Scientist: What surface does this nanobody cover on its target, a putative nitroreductase from Dielma fastidiosa?

Target: MENKQLLRAIKMRHSRRSFQDKMIPADMLVSAIDQINETAGLHIQLLLNNPEAFDSLKKSYGMFRGVRHLIALVGSSDDPYLYEKLGYYGEMLVLRATASNLATCWVGGTYSKNDCRCQLLPHEELVAVIAVGYGEETISMKEKVITSVIHRRHKTYAQCTKLEGTPPEWFKYGVEAALLAPSALNAQPVIFTWKASTAYASIPEKRKIEQVDLGIAKYHFELGAGCGEFGWGNHAGFTVNDNV

Starting nanobody: QVQLVESGGGSVQAGGSLRLSCAASGSTSSIGYVGWFRQAPGKEREGVAALRSVDGKTYYADSVKGRFTVSLDNAKNTVYLQMNSLKPEDTALYYCAAVNSYGLRPLTVSNYNYWGQGTQVTVSA

Folding the sequences together gives this model.
Amino acid sequence: MENKQLLRAIKMRHSRRSFQDKMIPADMLVSAIDQINETAGLHIQLLLNNPEAFDSLKKSYGMFRGVRHLIALVGSSDDPYLYEKLGYYGEMLVLRATASNLATCWVGGTYSKNDCRCQLLPHEELVAVIAVGYGEETISMKEKVITSVIHRRHKTYAQCTKLEGTPPEWFKYGVEAALLAPSALNAQPVIFTWKASTAYASIPEKRKIEQVDLGIAKYHFELGAGCGEFGWGNHAGFTVNDNV
Amino acid sequence: QVQLVESGGGSVQAGGSLRLSCAASGSTSSIGYVGWFRQAPGKEREGVAALRSVDGKTYYADSVKGRFTVSLDNAKNTVYLQMNSLKPEDTALYYCAAVNSYGLRPLTVSNYNYWGQGTQVTVSA
């Protein structure tokens, strides 16, 4: 999948909570999951026809309708970067799905973990799920209300950066892409710092789920910047690739 | 729900062949893997072979690689296990199983949600 398609997906992506009762073409997602699990040591799973995870009105409080398919974000608790890796690679799957005209939504706590039909090996954790499917043609009133709340709380470039000196254009493009990333509770906790000719990404560490947001934002930044990668961890630096 | 019915078991001499069938019915469009498992007397159930529905990729235990072949007939919703060059140690109750997920280890018993009743395969020396 080309970088231009992923960059367009960043702009097109928004969380959908109402889905058609329809099978999805799974081959692209399965191929990506295979590669991610092998190279990153994760246990991401695609669950087809698992609506039971969203049937509980107590958990969802009517926010979701028609969810049938899920990406289960699973990996080993022994990995100190588990949550961040699942955020990073989970968002890679979100953008690939978006580029393929599928709708998605990150879900951290408003689904039934006991009704997810995923495998958990010893020492493994289900950190979050991503609802995936064809979105309903009409945006629901509940979705419109949620979107309105999100827009009122959206952060600016200045609110998400700490600058010592003038950063290069790729840093600006990276931050702009990261500002379009989803985040838990729309908190946008990730700060990008330009210091000593190096970019850094950090979170305040108020909640463990911010590690997922860190991974999501790092992936968006890397796509927008187009020239390098962050290391894993809070306050990790960005390494520019030599052969771009 | 998914229902699975195995057939084709029986007795054969070492070096012979059998073909097992697993007919699937119900909500079959959501199946991610169909797997063949076996349980010999006094042993735990083990993975033999599996087929991934989305692209037809196949998986084999080392003990059967090169001798067994798994295949799918989409028109009949039937998965086959062709077993050639059979050995006495292949004697077991063979089960068909299915799961509605991808990204799993396909020969691991605990990953499968739907199970057939089993069909006996007996290989004489």
């Amino acid at each position: 999948m080309e970088n231009k398609q992923l960059l367009r997906a960043i702009k097109m992506r928004h969380s959908r909570r109402s889905f058609q009762d329809k099978m999805i073409p799974a081959d692209m997602l399965v191929s990506a999951i295979d590669q991610i699990n092998e190279t990153a040591g994760l246990h991401i799973q695609l669950l087809l026809n698992n609506p039971e995870a969203f049937d509980s009105l107590k958990k969802s409080y009517g926010m979701f309708r028609g969810v049938r398919h899920l990406i289960a974000l699973v990996g080993s608790s022994d990995d100190p970067y588990l949550y961040e890796k699942l955020g990073y690679y989970g968002e890679m799957l979100v953008l690939r799905a978006t580029a393929s005209n599928l709708a998605t939504c990150w879900v951290g706590g408003t689904y039934s973990k006991n009704d997810c039909r995923c495998q958990l090996l010893p020492h493994e954790e289900l950190v979050a799920v991503i609802a995936v499917g064809y979105g309903e043609e009409t945006i629901s009133m509940k979705e419109k209300v949620i979107t309105s709340v999100i827009h009122r709380r959206h952060k600016t470039y200045a609110q998400c950066t700490k600058l010592e000196g003038t950063p290069p254009e790729w840093f600006k493009y990276g931050v702009e892409a990261a500002l379009l990333a989803p985040s838990a509770l729309n908190a946008q906790p990730v700060i990008f710092t330009w210091k000593a000719s190096t970019a850094y990404a950090s979170i305040p560490e108020k909640r463990k789920i911010e590690q997922v947001d860190l991974g999501i934002a790092k992936y968006h930044f890397e796509l927008g910047a187009g020239c390098g990668e962050f290391g894993w961890g809070n306050h990790a630096g960005f390494t520019v690739n030599d052969n771009v | 729900q998914v229902q699975l019915v195995e057939s084709g078991g029986g007795s054969v001499q070492a070096g012979g062949s059998l073909r097992l069938s697993c007919a699937a019915s119900g909500s079959t469009s959501s199946i991610g893997y169909v797997g063949w498992f076996r349980q010999a007397p006094g042993k735990e159930r083990e993975g033999v072979a599996a087929l991934r529905s989305v692209d037809g990729k196949t998986y084999y235990a080392d003990s059967v690689k090169g001798r067994f072949t798994v295949s799918l007939d989409n028109a009949k919703n039937t998965v086959y296990l062709q077993m050639n060059s059979l050995k006495p140690e292949d004697t077991a109750l063979y089960y068909c199983a299915a799961v509605n997920s991808y990204g799993l280890r396909p020969l691991t018993v605990s990953n499968y949600n739907y199970w057939g009743q089993g069909t006996q395969v007996t290989v004489s020396a």

Colleague: It covers one face of a helix, a neighboring strand and nearby loops. The target's V30, L46 and L48 form a hydrophobic patch, with D34, R117, Q119 and L121 also within reach. Numbering is sequential along each chain, rather than by an antibody scheme. All structures and effects here are computer predictions, not measurements.

Scientist: The starting design is our reference. Take Y to D at binder position 114, where the CDR3 tyrosine grazes the target's R117. What happens to binding?

Colleague: It likely stays put. Aspartate finds no lasting contact, suggesting this position contributes little.

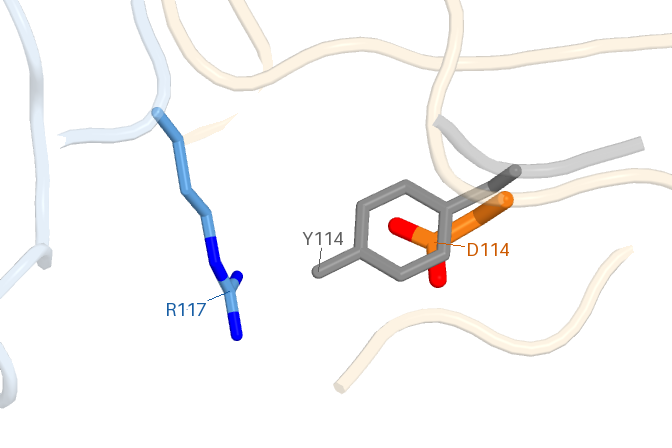
Y to D at position 114 near R117, with the old side chain gray, the new one orange and target residues blue. Each close-up shows one of several predicted models, with close polar atoms joined by dashes; the description keeps to bonds found in a majority of the models.

Scientist: The binder's Y102, in CDR3, rests against the target's V30, L46 and L48, and hydrogen-bonds to L46 backbone to backbone. Is the Y to W variant a worse binder?

Colleague: Yes, it is predicted to be far worse. No reliable binding arrangement emerges, perhaps because the larger ring fits the patch poorly.

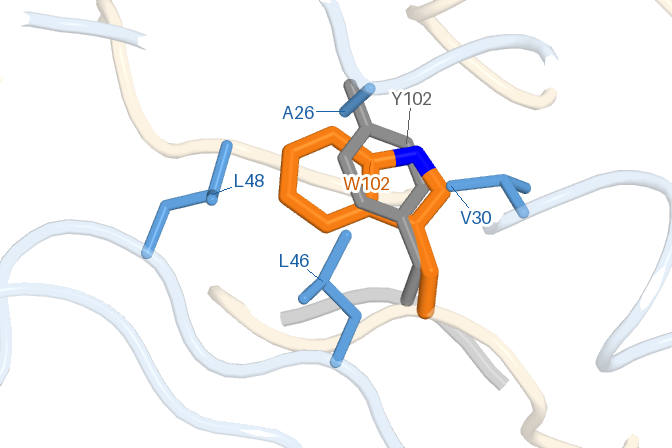
Y to W at position 102, with the target's V30, L46 and L48.

Scientist: Does S to Q at position 110, where the CDR3 serine just brushes the target's Q119, make the binder less effective?

Colleague: No, it should be about equally effective. Glutamine makes no consistent contact, so this position seems peripheral.

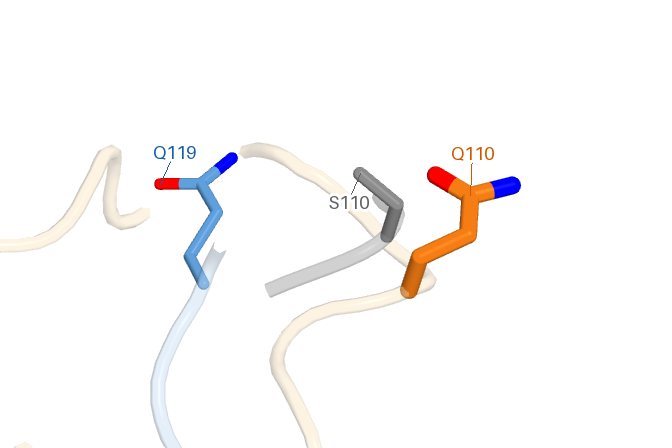
S to Q at position 110, with the target's Q119.

Scientist: In CDR2, R52 lies against the target's V30 and forms a salt bridge with D34. Would you expect R to W to help engagement?

Colleague: No, it should hinder it greatly. The complex becomes uncertain, plausibly because tryptophan has no charge to pair with D34.

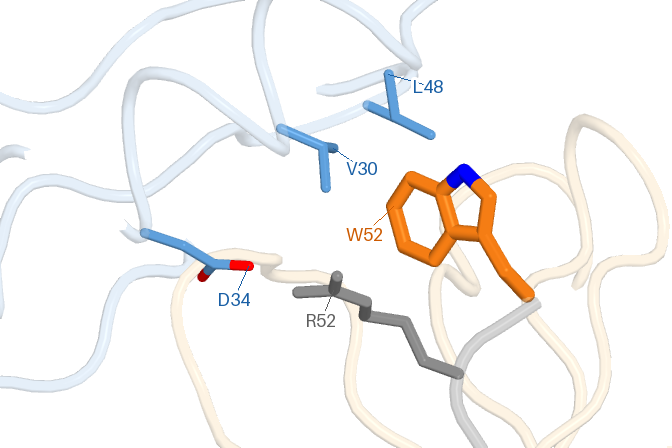
R to W at position 52, with the target's V30, D34 and L48.

Scientist: What's the binding outcome of R to F, replacing that same arginine?

Colleague: A large predicted reduction, again without a dependable placement. Both aromatics give up the salt bridge, suggesting hydrophobic bulk cannot replace it.

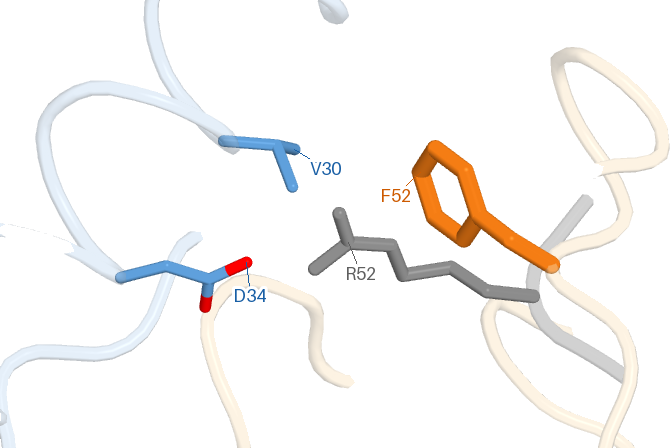
R to F at position 52, with the target's V30 and D34.

Scientist: CDR3's N100 shares a backbone hydrogen bond with the target's L48. Evaluate N to E: better, worse or equivalent?

Colleague: A better binder, by prediction, and it becomes the reference. Glutamate keeps that bond, nestles against L48 and N49, hydrogen-bonds to N49 and forms a salt bridge with R117. Its length and negative charge probably both help.

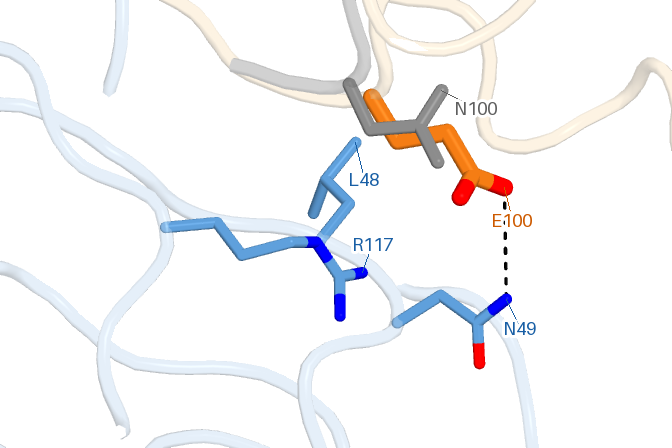
N to E at position 100, with the target's L48, N49 and R117.

Scientist: What happens to binding with Y to R at position 102, where tyrosine sits on the hydrophobic patch?

Colleague: It likely drops sharply. No trustworthy arrangement appears; burying a charge among the target's valine and leucines is presumably costly.

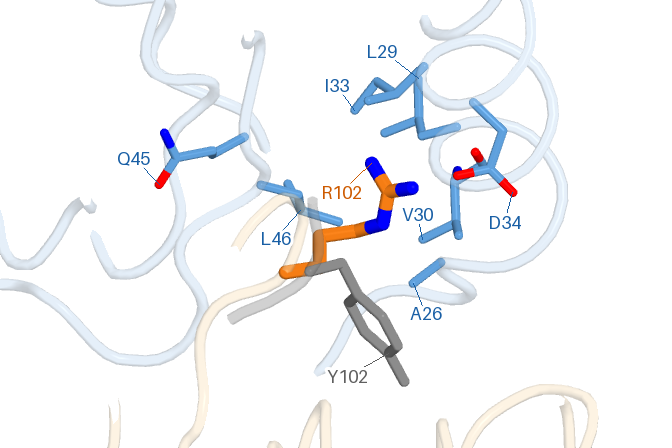
Y to R at position 102, overlaid on the earlier design's pose, with target residues including V30, D34 and L46.

Scientist: CDR1's S30 lightly touches the target's M23, L48 and N49. Is the S to N variant worse than the reference?

Colleague: Yes, its predicted binding is weaker. Asparagine settles against L48 and N49, so the contacts don't explain the loss.

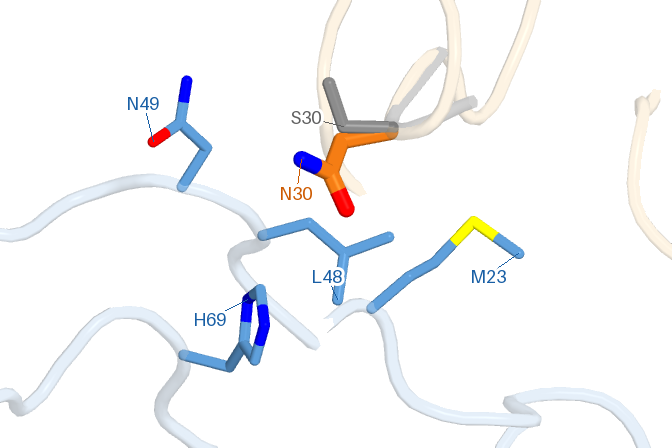
S to N at position 30, with the target's M23, L48 and N49.

Scientist: CDR2's V54 leans on the target's helix at D27 and V30. Does V to I make the binder less effective?

Colleague: Yes, it is expected to be less effective. Isoleucine touches the same residues; possibly its extra methyl group crowds the helix.

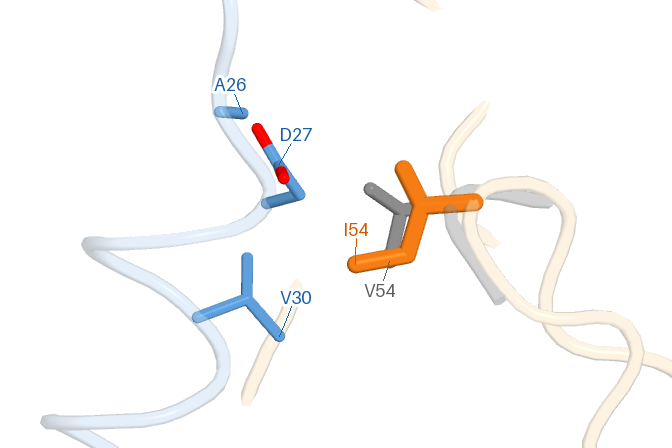
V to I at position 54, with the target's A26, D27 and V30.

Scientist: CDR3's R105 lies against the target's L121 and has a backbone hydrogen bond with Q119. Would you expect R to I to help?

Colleague: Yes, it should help greatly, and this variant, still carrying E100, becomes the reference. Isoleucine keeps both contacts and also presses against Q119. A compact hydrophobic side chain probably suits L121 better than a long, charged one.

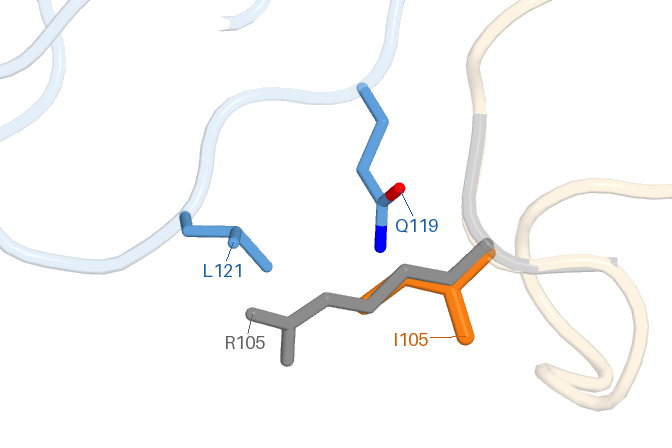
R to I at position 105, with the target's Q119 and L121.

Scientist: What's the binding outcome of Y to M at position 102, replacing the ring against the target's V30, L46 and L48?

Colleague: A large predicted reduction. Methionine keeps tyrosine's contacts, but its neighbors shift. The binder's V54 leaves V30, G103 loses its hydrogen bond with H43, and L104 trades Q119 for Q45, while R52 gains contact with V30. Tyrosine's shape may hold the surrounding interface in place.

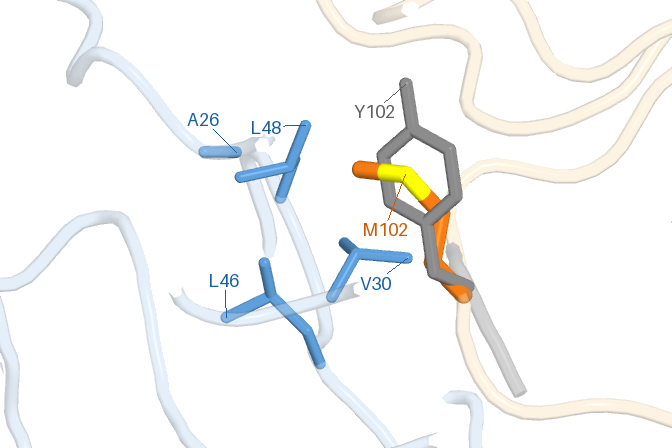
Y to M at position 102, with the target's V30, L46 and L48.

Scientist: Evaluate I to L at position 105, where isoleucine contacts the target's Q119 and L121: better, worse or equivalent?

Colleague: Predicted to be about equivalent, so isoleucine stays. Leucine keeps the Q119 contacts but loses L121. That suggests the earlier gain owes more to replacing arginine with an aliphatic residue than to touching L121.

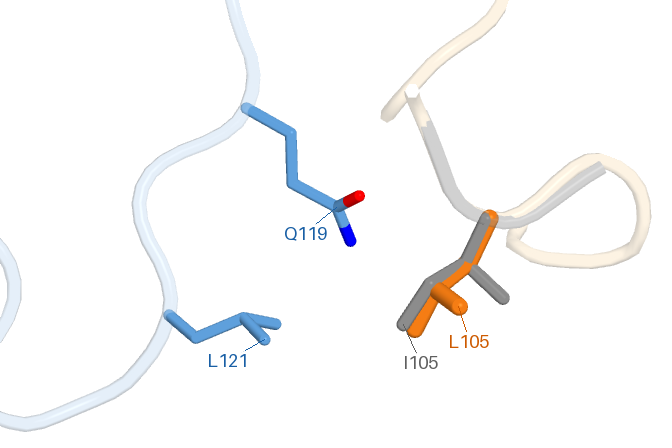
I to L at position 105, with the target's Q119 and L121.

Scientist: CDR3's S101 hydrogen-bonds to the backbone of the target's R117. What happens to binding with S to D?

Colleague: It likely falls steeply. Aspartate gains a salt bridge with R117, contact with L47 and a hydrogen bond to L48's backbone. However, the binder's E100 loses its L48 backbone bond and its N49 contacts. The adjacent acids may compete, and added contacts from the binder's R52 and L104 apparently don't compensate.

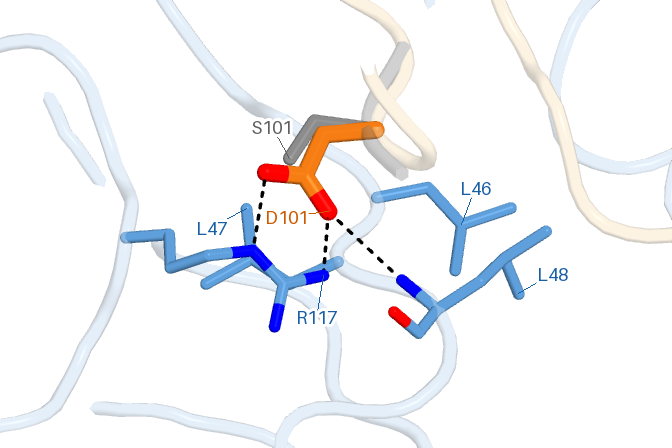
S to D at position 101, with the target's L47, L48 and R117.

Scientist: CDR3's G103 has a backbone hydrogen bond with the target's H43. Is the G to S variant a worse binder?

Colleague: Yes, it is modelled as worse. Serine keeps the bond and adds contact with Q45, so the cause is unclear; the loop may need glycine's flexibility.

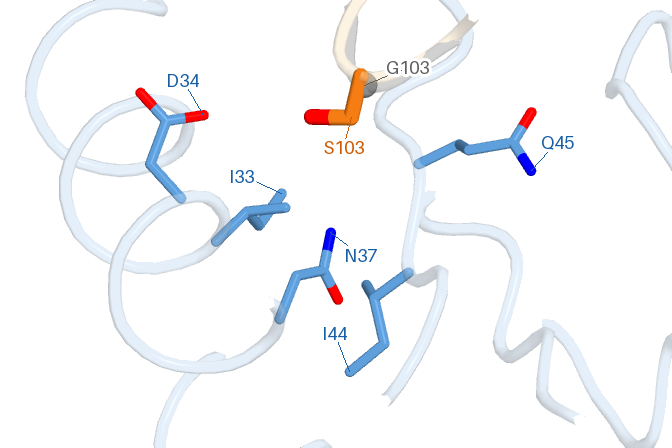
G to S at position 103, with target residues including I44 and Q45.

Scientist: With E100 and I105 present, and tyrosine still on the hydrophobic patch, does Y to W at position 102 make the binder less effective?

Colleague: Yes, far less effective in the prediction, again with no convincing placement. Gains elsewhere apparently cannot offset this substitution.

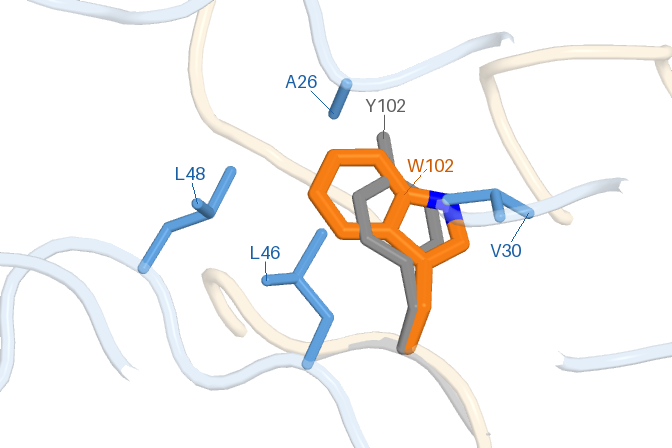
Y to W at position 102, with the target's A26, V30, L46 and L48.

Scientist: Which design is best overall?

Colleague: The one combining N to E at position 100 with R to I at position 105. Its modelled interface is confident, and it is predicted to bind far better than the start.

Final nanobody: QVQLVESGGGSVQAGGSLRLSCAASGSTSSIGYVGWFRQAPGKEREGVAALRSVDGKTYYADSVKGRFTVSLDNAKNTVYLQMNSLKPEDTALYYCAAVESYGLIPLTVSNYNYWGQGTQVTVSA

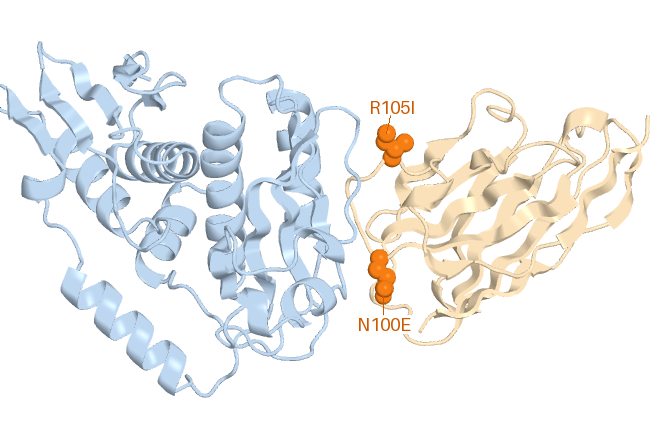
The final complex, with the target pale blue, the binder pale orange and the substituted side chains as orange spheres.

Scientist: What does this target want from a binder?

Colleague: The predictions favor a CDR3 that follows the target's strand, with tyrosine at binder position 102 on the hydrophobic patch, flanked by serine at 101 and glycine at 103. They favor glutamate at 100 reaching the target's N49 and R117, and isoleucine or leucine at 105 beside Q119. In CDR2, they favor arginine at 52 paired with D34, and valine at 54 against the helix.

They disfavor replacing the binder's Y102, aromatics at 52, a second acid at 101, and even slight enlargement at 30, 54 or 103. The substitutions at 110 and 114 make little difference, and extra contacts alone do not guarantee better predicted binding.